# Fitting a minibinder to an Arthrobacter DUF4192 protein

This site on a DUF4192 domain-containing protein from Arthrobacter poses a problem of mixed chemistry. Hydrophobic side chains that could be buried lie among acidic and basic residues that need water or a partner, and a nearby strand offers backbone hydrogen bonds. A helical minibinder of 91 residues has to accommodate all of this in a single pose.

Target sequence: MNNKIKATGAADILSYVPHTLGFQPQDSIVLVTLTGALLGATLRMDAPTPGSDVRSFAQTLTSYVCKDESADATLFIVYSDDTTPSGVRPHAALIDALREELETAGMPIRDGWIVTAGGWATYACEPGCEVPDCTGWQDTALIENSLVSAEMIYRGSNPGTTEHAPAPEFSSSTGNADTIDILTGHYTVTDPVDFTAEPMLTARHAFDAAIGNGGQPDEDEALELCAAFQIKAVRDRLMADIIDTSDDETMFGKVMIGLAETAPDWGRVDTAERLLVHLLRFTPGAYRAPLLTGLGWINWYKGKGTPATLYTDKALAADPGYRLAELLRKFYNMGILPRPALNKETAYKH

Starting binder: MKNLKGLKRVHKKLQKELEEIKDPNDKKALKKLLFDVYAHVYFFHFKVFDYKDDIKDDPEILQEIRELSNEISILMHMVQVKGGLTGEDAL

Folding the sequences together gives this model.
């Protein structure tokens, strides 16, 4: 059953596109088909590099758009930060070619926009524009508010408690940095998604055993796990193992980004949280970042936005460039929740 | 991320699933596939951002990333077209 959206205004259309793509486009050309006033299929392509054959590119885009046989018109959006407001539009030659190709194909462009980090406007809008209903350049906040007003907005957050704050670093843990570095070398993987090959399998068994024993490994075992978490591929597999231990690569991706719908074993999740808190006791400085990020991610799964943010900010304090923490903080700031937290039957229960 | 092997393997699996759905009125199967493709797009961009510092000076991997990004977007479009779906049908 299709719930189609009417093309009622620029802000609604511009909020629609990232929602349907699952990310905010950058340096891209987006086409949306129309059937009357109803929005149809969405096509996104990287913007062509300088010197590219824009006619061939336009023909390719048109061929894909025209496969939507019910559609009678097209909208376009150019995402580019290469703006000079004084009237030169990014990709003008491509848009000219698209107009010609889409007109010939019976799918004429009805409207188009440019979106930058600093704002958005009708693509053709220039100083002194007299186009009816032209809004001129608009602040990106209008698009962001429309995005957060959709079904993706979490309206209630569970304020966390301070009991989830990370344990203080032990004074003796400073010497553990050298040990962690040596052990980290043991966990370098050749195929990051072969979850049954060594050394990934050893890390997974050690992590699962530590959870099964109540999350309180001895120092030697804790240092092995701390080292395993330093390797991005291993970190990600161990984090996913908290929620779902299957070896399916599609399920792995869904778990990591919160799109898996099956209920977690919350008892296992609680023990894994205690385990990561325990590991921090042995882990100095920037080596804490993957563990703190994992703690934030666990609390995100529990629907606890305040602890999720707290742990993620502490990860960035430990390592300011830790990309996973930066990415997850964006999820928290947008109010995005994992699927289990959105369903009363699967959500974490206090 | 030294290569895209796992992401490409998932992509090929999803392409094959689209080919195997013969009935455009099988909305349940097409909506499930659309969601799986949406998850694949999302996870692809998640991984690219996480590995940004590892890949930024490697023009060969950056070109592979651009090519796969476009292929994934085309697949999402084709699932929508085949089923008469929109992006909201993934959600």
């Amino acid at each position: 059953m299709n719930n189609k959206i009417k093309a009622t205004g620029a802000a609604d259309i511009l909020s629609y596109v990232p929602h349907t793509l699952g990310f905010q486009p950058q340096d891209s050309i987006v086409l949306v088909t129309l059937t009357g006033a109803l929005l149809g299929a969405t096509l996104r392509m990287d913007a062509p590099t300088p010197g590219s054959d824009v006619r061939s590119f336009a023909q390719t885009l048109t061929s894909y758009v025209c496969k939507d046989e019910s559609a009678d018109a097209t909208l376009f959006i150019v995402y580019s930060d290469d703006t000079t407001p004084s009237g030169v539009r990014p990709h003008a030659a491509l848009i000219d070619a698209l107009r010609e190709e889409l007109e010939t194909a019976g799918m004429p462009i009805r409207d188009g926009w440019i979106v930058t980090a600093g704002g958005w406007a009708t693509y053709a809008c220039e100083p002194g524009c007299e186009v009816p209903d032209c809004t001129g350049w608009q602040d990106t906040a209008l698009i962001e508010n429309s995005l957060v007003s959709a079904e993706m907005i979490y309206r209630g957050s569970n304020p966390g408690t301070t009991e989830h704050a990370p344990a203080p670093e032990f004074s003796s843990s400073t010497g553990n940095a050298d040990t962690i570095d040596i052990l980290t070398g043991h966990y370098t993987v050749t195929d990051p998604v072969d979850f049954t090959a060594e050394p990934m399998l050893t890390a997974r068994h050690a992590f699962d055993a530590a959870i099964g024993n109540g999350g309180q490994p001895d120092e030697d075992e804790a240092l092995e796990l701390c080292a395993a978490f330093q390797i991005k591929a291993v970190r990600d597999r161990l984090m996913a193992d908290i929620i779902d231990t299957s070896d399916d690569e599609t399920m792995f991706g869904k778990v990591m980004i919160g799109l898996a719908e099956t209920a977690p074993d919350w008892g296992r999740v609680d023990t894994a949280e205690r385990l990561l808190v325990h590991l921090l006791r042995f882990t100095p400085g920037a080596y804490r970042a993957p563990l703190l990020t994992g703690l934030g991610w666990i609390n995100w799964y529990k629907g606890k936005g305040t602890p999720a943010t707290l742990y993620t900010d502490k990860a960035l304090a430990a390592d300011p460039g830790y990309r996973l923490a930066e990415l997850l903080r964006k999820f928290y700031n947008m109010g995005i929740l994992p699927r289990p937290a959105l369903n009363k039957e699967t959500a974490y229960k206090h | 991320m030294k290569n895209l092997k796992g992401l490409k393997r998932v992509h090929k699996k999803l392409q094959k699933e689209l080919e195997e759905i013969k009935d455009p009125n099988d909305k349940k199967a097409l909506k499930k596939l659309l969601f799986d493709v949406y998850a694949h797009v999302y996870f692809f961009h998640f991984k690219v951002f996480d590995y940004k510092d590892d890949i930024k000076d490697d023009p060969e991997i950056l070109q592979e990333i651009r090519e796969l990004s476009n292929e994934i977007s085309i697949l999402m479009h084709m699932v929508q077209v085949k089923g008469g779906l929109t992006g909201e049908d993934a959600l």

The structures and effects described here are all computed, so each verdict rests on prediction rather than experiment. Every mutant is made from the incumbent, the best design so far, and compared with it.

## 1. Alanine 39 to valine

Changing alanine 39 to valine is predicted to weaken binding. Ala39, in the binder's second helix, rests against target Lys254, and valine does too, but binder Phe43 loses touch with target Ile257. The branched side chain may hold the helix a little off the surface without reaching anything new. Alanine stays.

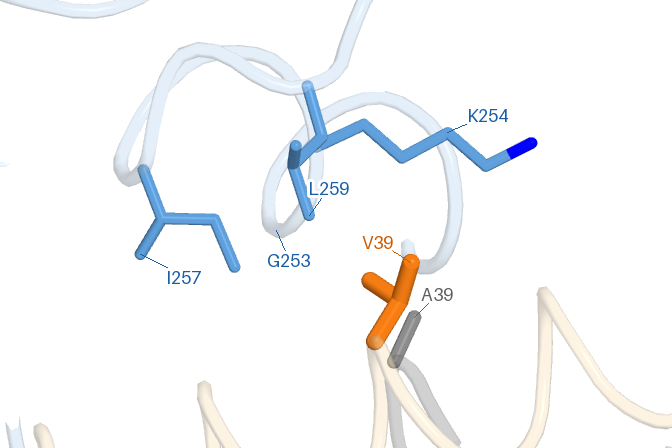
Alanine 39 to valine near target Gly253, Lys254, Ile257 and Leu259, with the old side chain gray, the new one orange and target residues blue. Only one of the repeated predictions is pictured each time, with dashes for its possible hydrogen bonds; only those that persist from model to model count as bonds in the text.

## 2. Histidine 45 to methionine

With histidine 45 changed to methionine, predicted affinity is much lower. Both side chains reach from the second helix to target Phe23. Elsewhere, binder Arg9 gains a salt bridge to target Asp191, while binder Tyr38 gains a hydrogen bond to the backbone of target Thr20 and leaves target Leu259. These shifts do not explain so large a loss, though a flat ring may suit Phe23 better than a flexible chain. Histidine is kept.

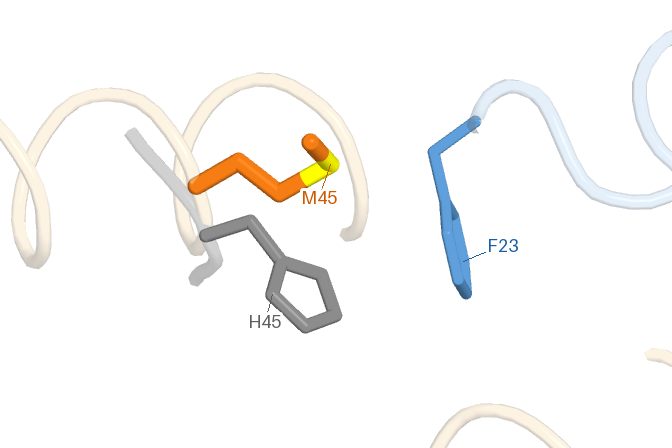
Histidine 45 to methionine beside target Phe23.

## 3. Serine 73 to valine

The edit of serine 73 to valine is computed to be strongly unfavorable. Ser73, in the third helix, lies against target Arg44 and hydrogen-bonds to its backbone. The mutant cannot be placed reliably on the target, so its contacts are unknown. Plausibly, valine both removes a useful hydroxyl and crowds the target strand. The incumbent stands.

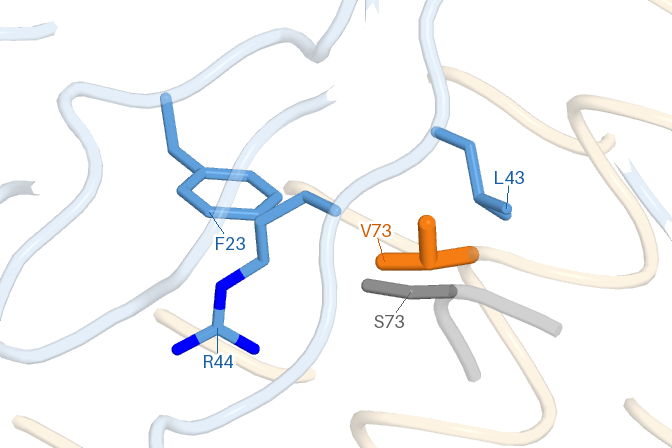
Serine 73 to valine near target Phe23, Leu43 and Arg44.

## 4. Leucine 85 to lysine

Changing leucine 85 to lysine is predicted to weaken binding greatly. Leu85, in the binder's C-terminal loop, only grazes target Ala41, whereas lysine lies against target Ser70. Neighboring binder Thr86 comes away from target Gly40, and distant contacts rearrange, with binder Asp50 losing its hydrogen bond to the backbone of target Leu324. The leucine may matter more for positioning the loop than for touching the target, and it remains.

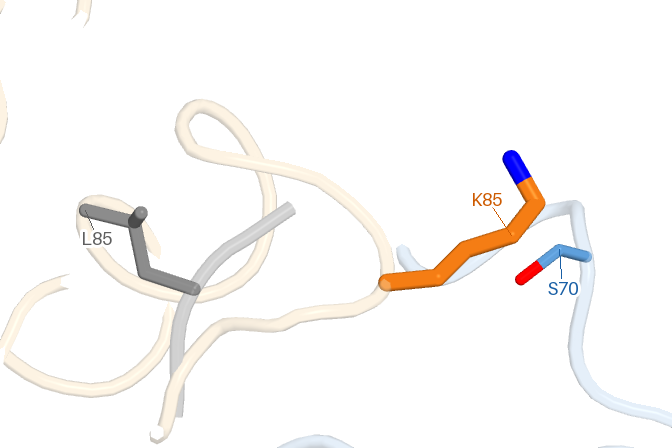
Leucine 85 to lysine beside target Ser70, with the old binder superimposed on the new pose.

## 5. Aspartate 53 to asparagine

Predicted affinity is far lower for aspartate 53 to asparagine. Asp53, in the second helix, forms a salt bridge with target Arg323, and the mutant yields no trustworthy model of the complex. Since asparagine has nearly the same shape, the missing negative charge is the likely cause. Aspartate is retained.

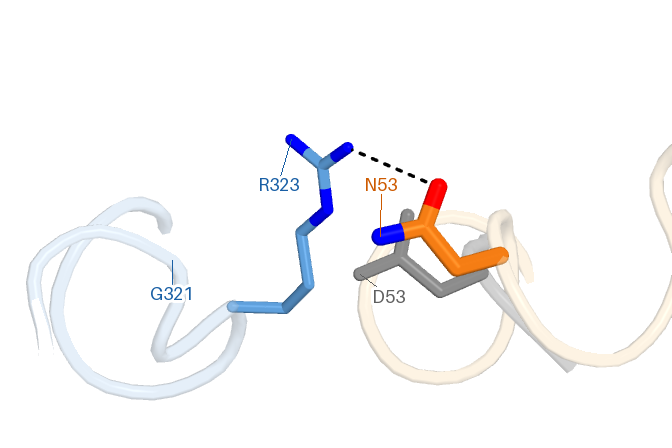
Aspartate 53 to asparagine near target Gly321 and Arg323.

## 6. Tyrosine 42 to methionine

Changing tyrosine 42 to methionine is predicted to strengthen binding. From the second helix, tyrosine meets target Ile257 and Phe331, while methionine settles against Ile257 and Gly22. Binder Tyr38 gains a hydrogen bond to the backbone of target His19, and binder Asn70 and Ser73 both form new ones to target Arg44. A slimmer, flexible side chain probably fits this hydrophobic patch more easily and lets the helices seat better. This mutant becomes the incumbent.

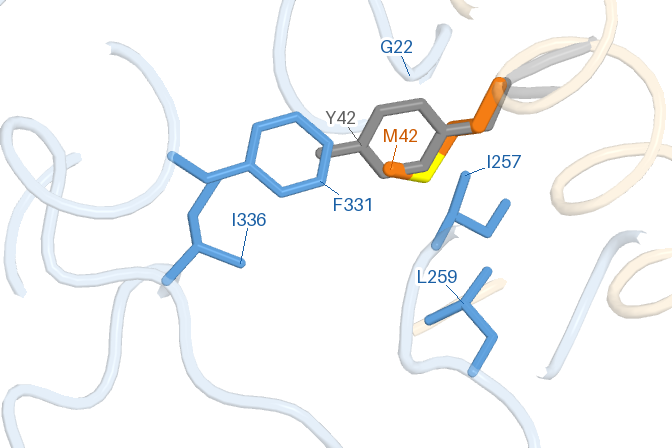
Tyrosine 42 to methionine among target Gly22, Ile257, Leu259, Phe331 and Ile336.

## 7. Phenylalanine 46 to tyrosine

The edit of phenylalanine 46 to tyrosine is computed to be roughly neutral. Either ring extends from the second helix to target Met256, Ile257, Leu324 and Leu327, and the added hydroxyl hydrogen-bonds to target Asp236. However, binder Asn70 and Ser73 lose their hydrogen bonds to target Arg44. That loss, or the cost of stripping water from polar groups, may cancel the gain. Phenylalanine stays.

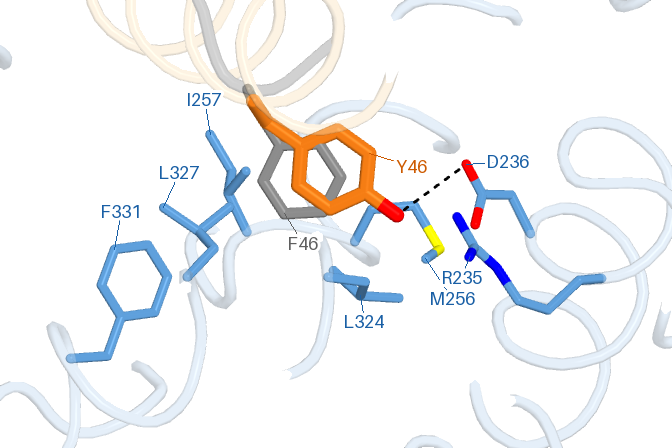
Phenylalanine 46 to tyrosine near target Arg235, Asp236, Met256, Ile257, Leu324, Leu327 and Phe331.

## 8. Serine 73 to tyrosine

For serine 73 to tyrosine, predicted affinity is much lower. Tyrosine still touches target Arg44 but gives up serine's hydrogen bond to it, bonding instead to the backbone of target Leu21. Binder Tyr38 and Met76 lose contact with Leu21, and binder Val41 with target Phe23, as though the ring wedges them away. Together with the valine mutant, this suggests that there is room only for a small residue. Serine is kept.

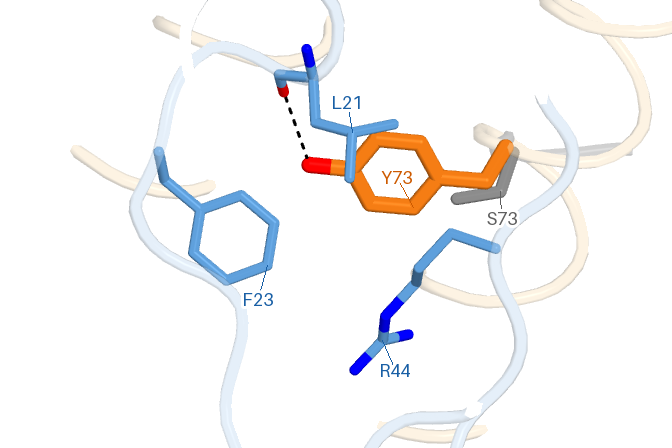
Serine 73 to tyrosine near target Leu21, Phe23 and Arg44.

## 9. Valine 10 to phenylalanine

Changing valine 10 to phenylalanine is computed to be highly unfavorable. Val10, in the first helix, sits against target Glu249. The ring contacts target Thr250 instead, and binder Asn70 loses its hydrogen bond to target Arg44. This polar surface may offer a bulky ring little shelter, though the contacts hardly account for the size of the effect. Valine remains.

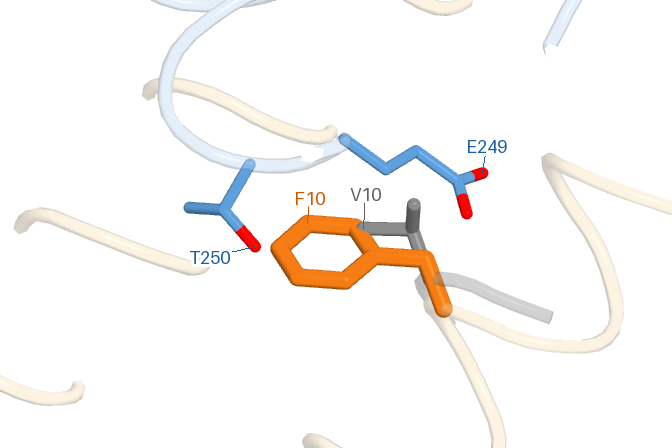
Valine 10 to phenylalanine beside target Glu249 and Thr250.

## 10. Leucine 85 to glutamate

Predicted affinity is lower with leucine 85 changed to glutamate. The loop residue trades a glancing contact with target Ala41 for one with target Asn3, which binder Asp89 now also meets. Binder Asn70 loses its hydrogen bond to target Arg44 and its side-chain packing with target Asp46. Both charges have now cost something here, consistent with a hydrophobic residue helping to organize the loop. The incumbent is unchanged.

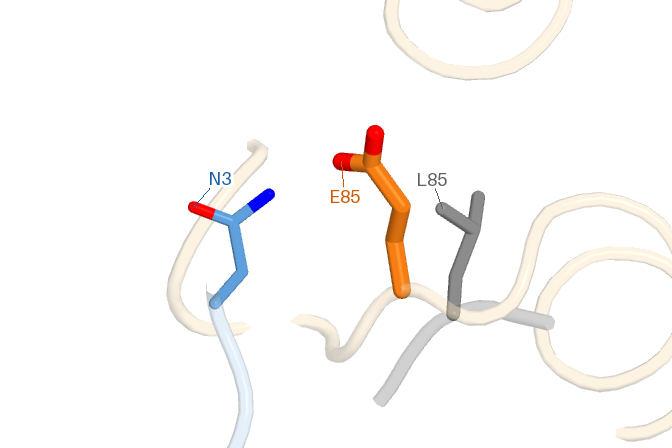
Leucine 85 to glutamate beside target Asn3.

## 11. Leucine 7 to phenylalanine

The edit of leucine 7 to phenylalanine is computed to be favorable. Leu7, in the first helix, has no consistent contact with the target, but phenylalanine reaches target Pro192 and Val193. Binder Phe46 also picks up target Phe331, while binder Met76 leaves target Leu21. Aromatic rings stack well on proline, and covering this nonpolar loop surface is the likely benefit. The new incumbent carries both Phe7 and Met42.

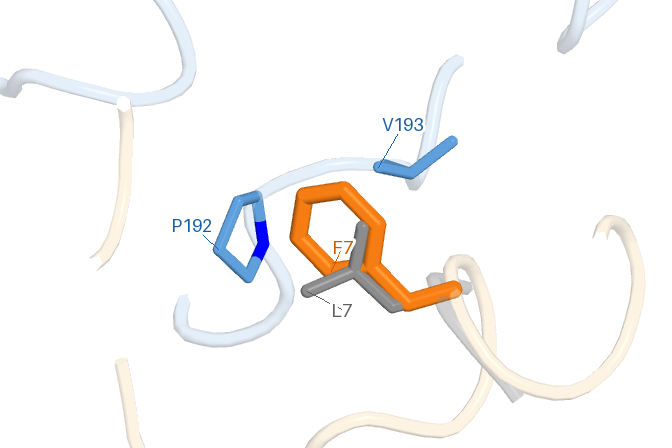
Leucine 7 to phenylalanine beside target Pro192 and Val193.

## 12. Tyrosine 38 to phenylalanine

Changing tyrosine 38 to phenylalanine leaves predicted affinity about the same. The second-helix ring keeps its contacts with target Thr20, Leu21, Gly22 and Leu259, losing only the hydrogen bond to the backbone of target His19. The hydroxyl apparently adds little, perhaps because water serves it about as well. Tyrosine is retained.

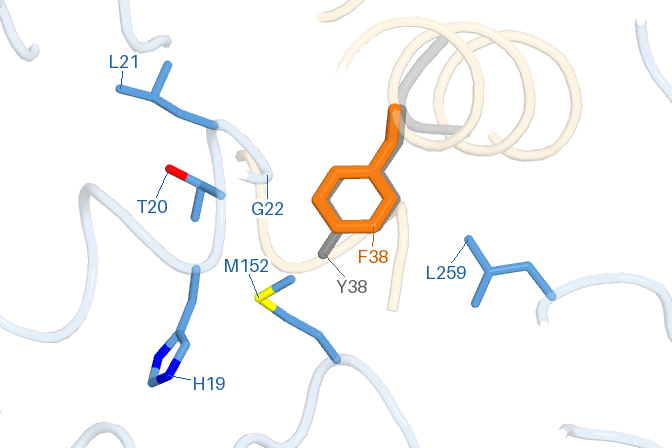
Tyrosine 38 to phenylalanine among target His19, Thr20, Leu21, Gly22, Met152 and Leu259.

## 13. Phenylalanine 35 to leucine

For phenylalanine 35 to leucine, binding is predicted to change little. At this second-helix position, leucine keeps target Leu259 and Arg339 but gives up Lys254. Binder Lys13 gains a salt bridge to target Asp248, and binder Met76 returns to target Leu21. These gains may offset the loss, or a smaller hydrophobic group may simply suffice. Phenylalanine stays.

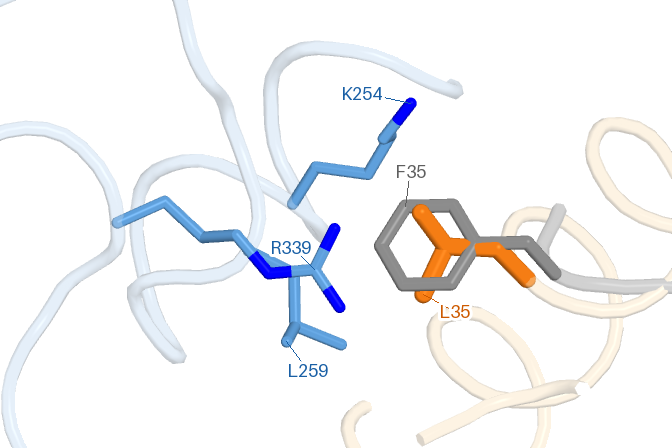
Phenylalanine 35 to leucine near target Lys254, Leu259 and Arg339.

## 14. Glutamate 88 to aspartate

The edit of glutamate 88 to aspartate is computed to be essentially neutral. Glu88, in the C-terminal loop, touches target Ile5 and Tyr16, while the shorter aspartate reaches only Ile5. The charge is preserved, and the Tyr16 contact seems to matter little. Glutamate is kept.

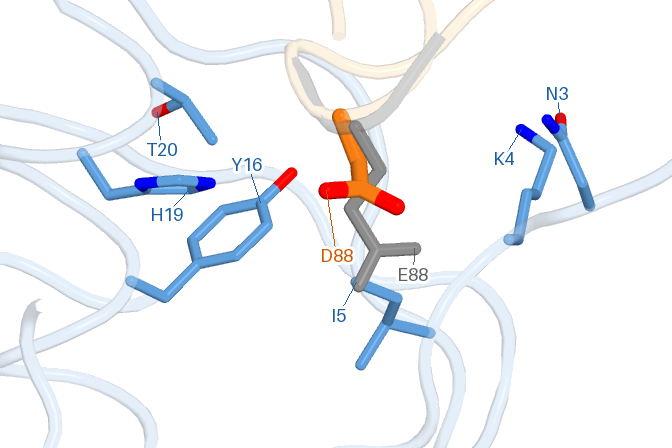
Glutamate 88 to aspartate near target Asn3, Lys4, Ile5, Tyr16, His19 and Thr20.

## The final design

The best design carries tyrosine 42 to methionine and leucine 7 to phenylalanine. Its predicted affinity is much higher than that of the starting binder, and its interface is modelled with confidence.

Final binder: MKNLKGFKRVHKKLQKELEEIKDPNDKKALKKLLFDVYAHVMFFHFKVFDYKDDIKDDPEILQEIRELSNEISILMHMVQVKGGLTGEDAL

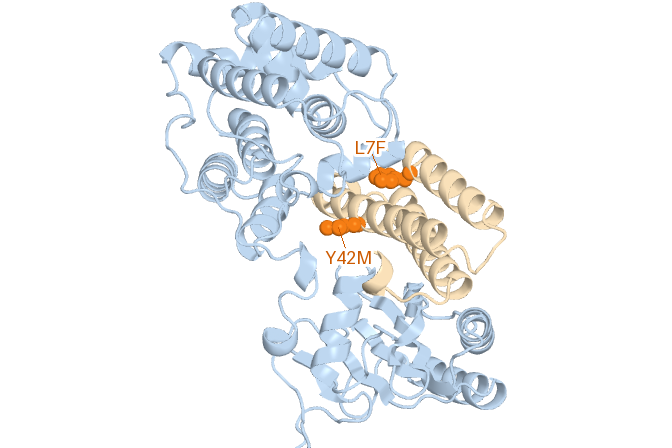
The final complex, with the target pale blue, the binder pale orange and the side chains that differ from the start as orange spheres.

## What this target wants

The predictions favor a hydrophobic face on the binder's second helix, where Tyr38, Met42, Phe43 and Phe46 cover a target surface that includes Leu21, Ile257, Leu259, Leu327 and Phe331. Methionine is preferred to tyrosine at 42, alanine to valine at 39, and histidine to methionine at 45. Either phenylalanine or tyrosine serves at 38 and 46, and leucine can stand in at 35.

Beside that face, they favor an acid at binder position 53 for target Arg323. Binder Asp36, Asp50 and Asp54 also pair with basic target residues, though they are untested. The third helix follows the target strand around Arg44 through binder Asn70, Ser73, His77 and Gln80, with small, polar serine preferred at 73. The first helix benefits from phenylalanine at 7, against target Pro192 and Val193.

The predictions argue against extra bulk at binder positions 10, 39 and 73, against removing the charge at 53, and against putting either charge in place of Leu85. Added size is favored only where it reaches a nonpolar patch with room to receive it.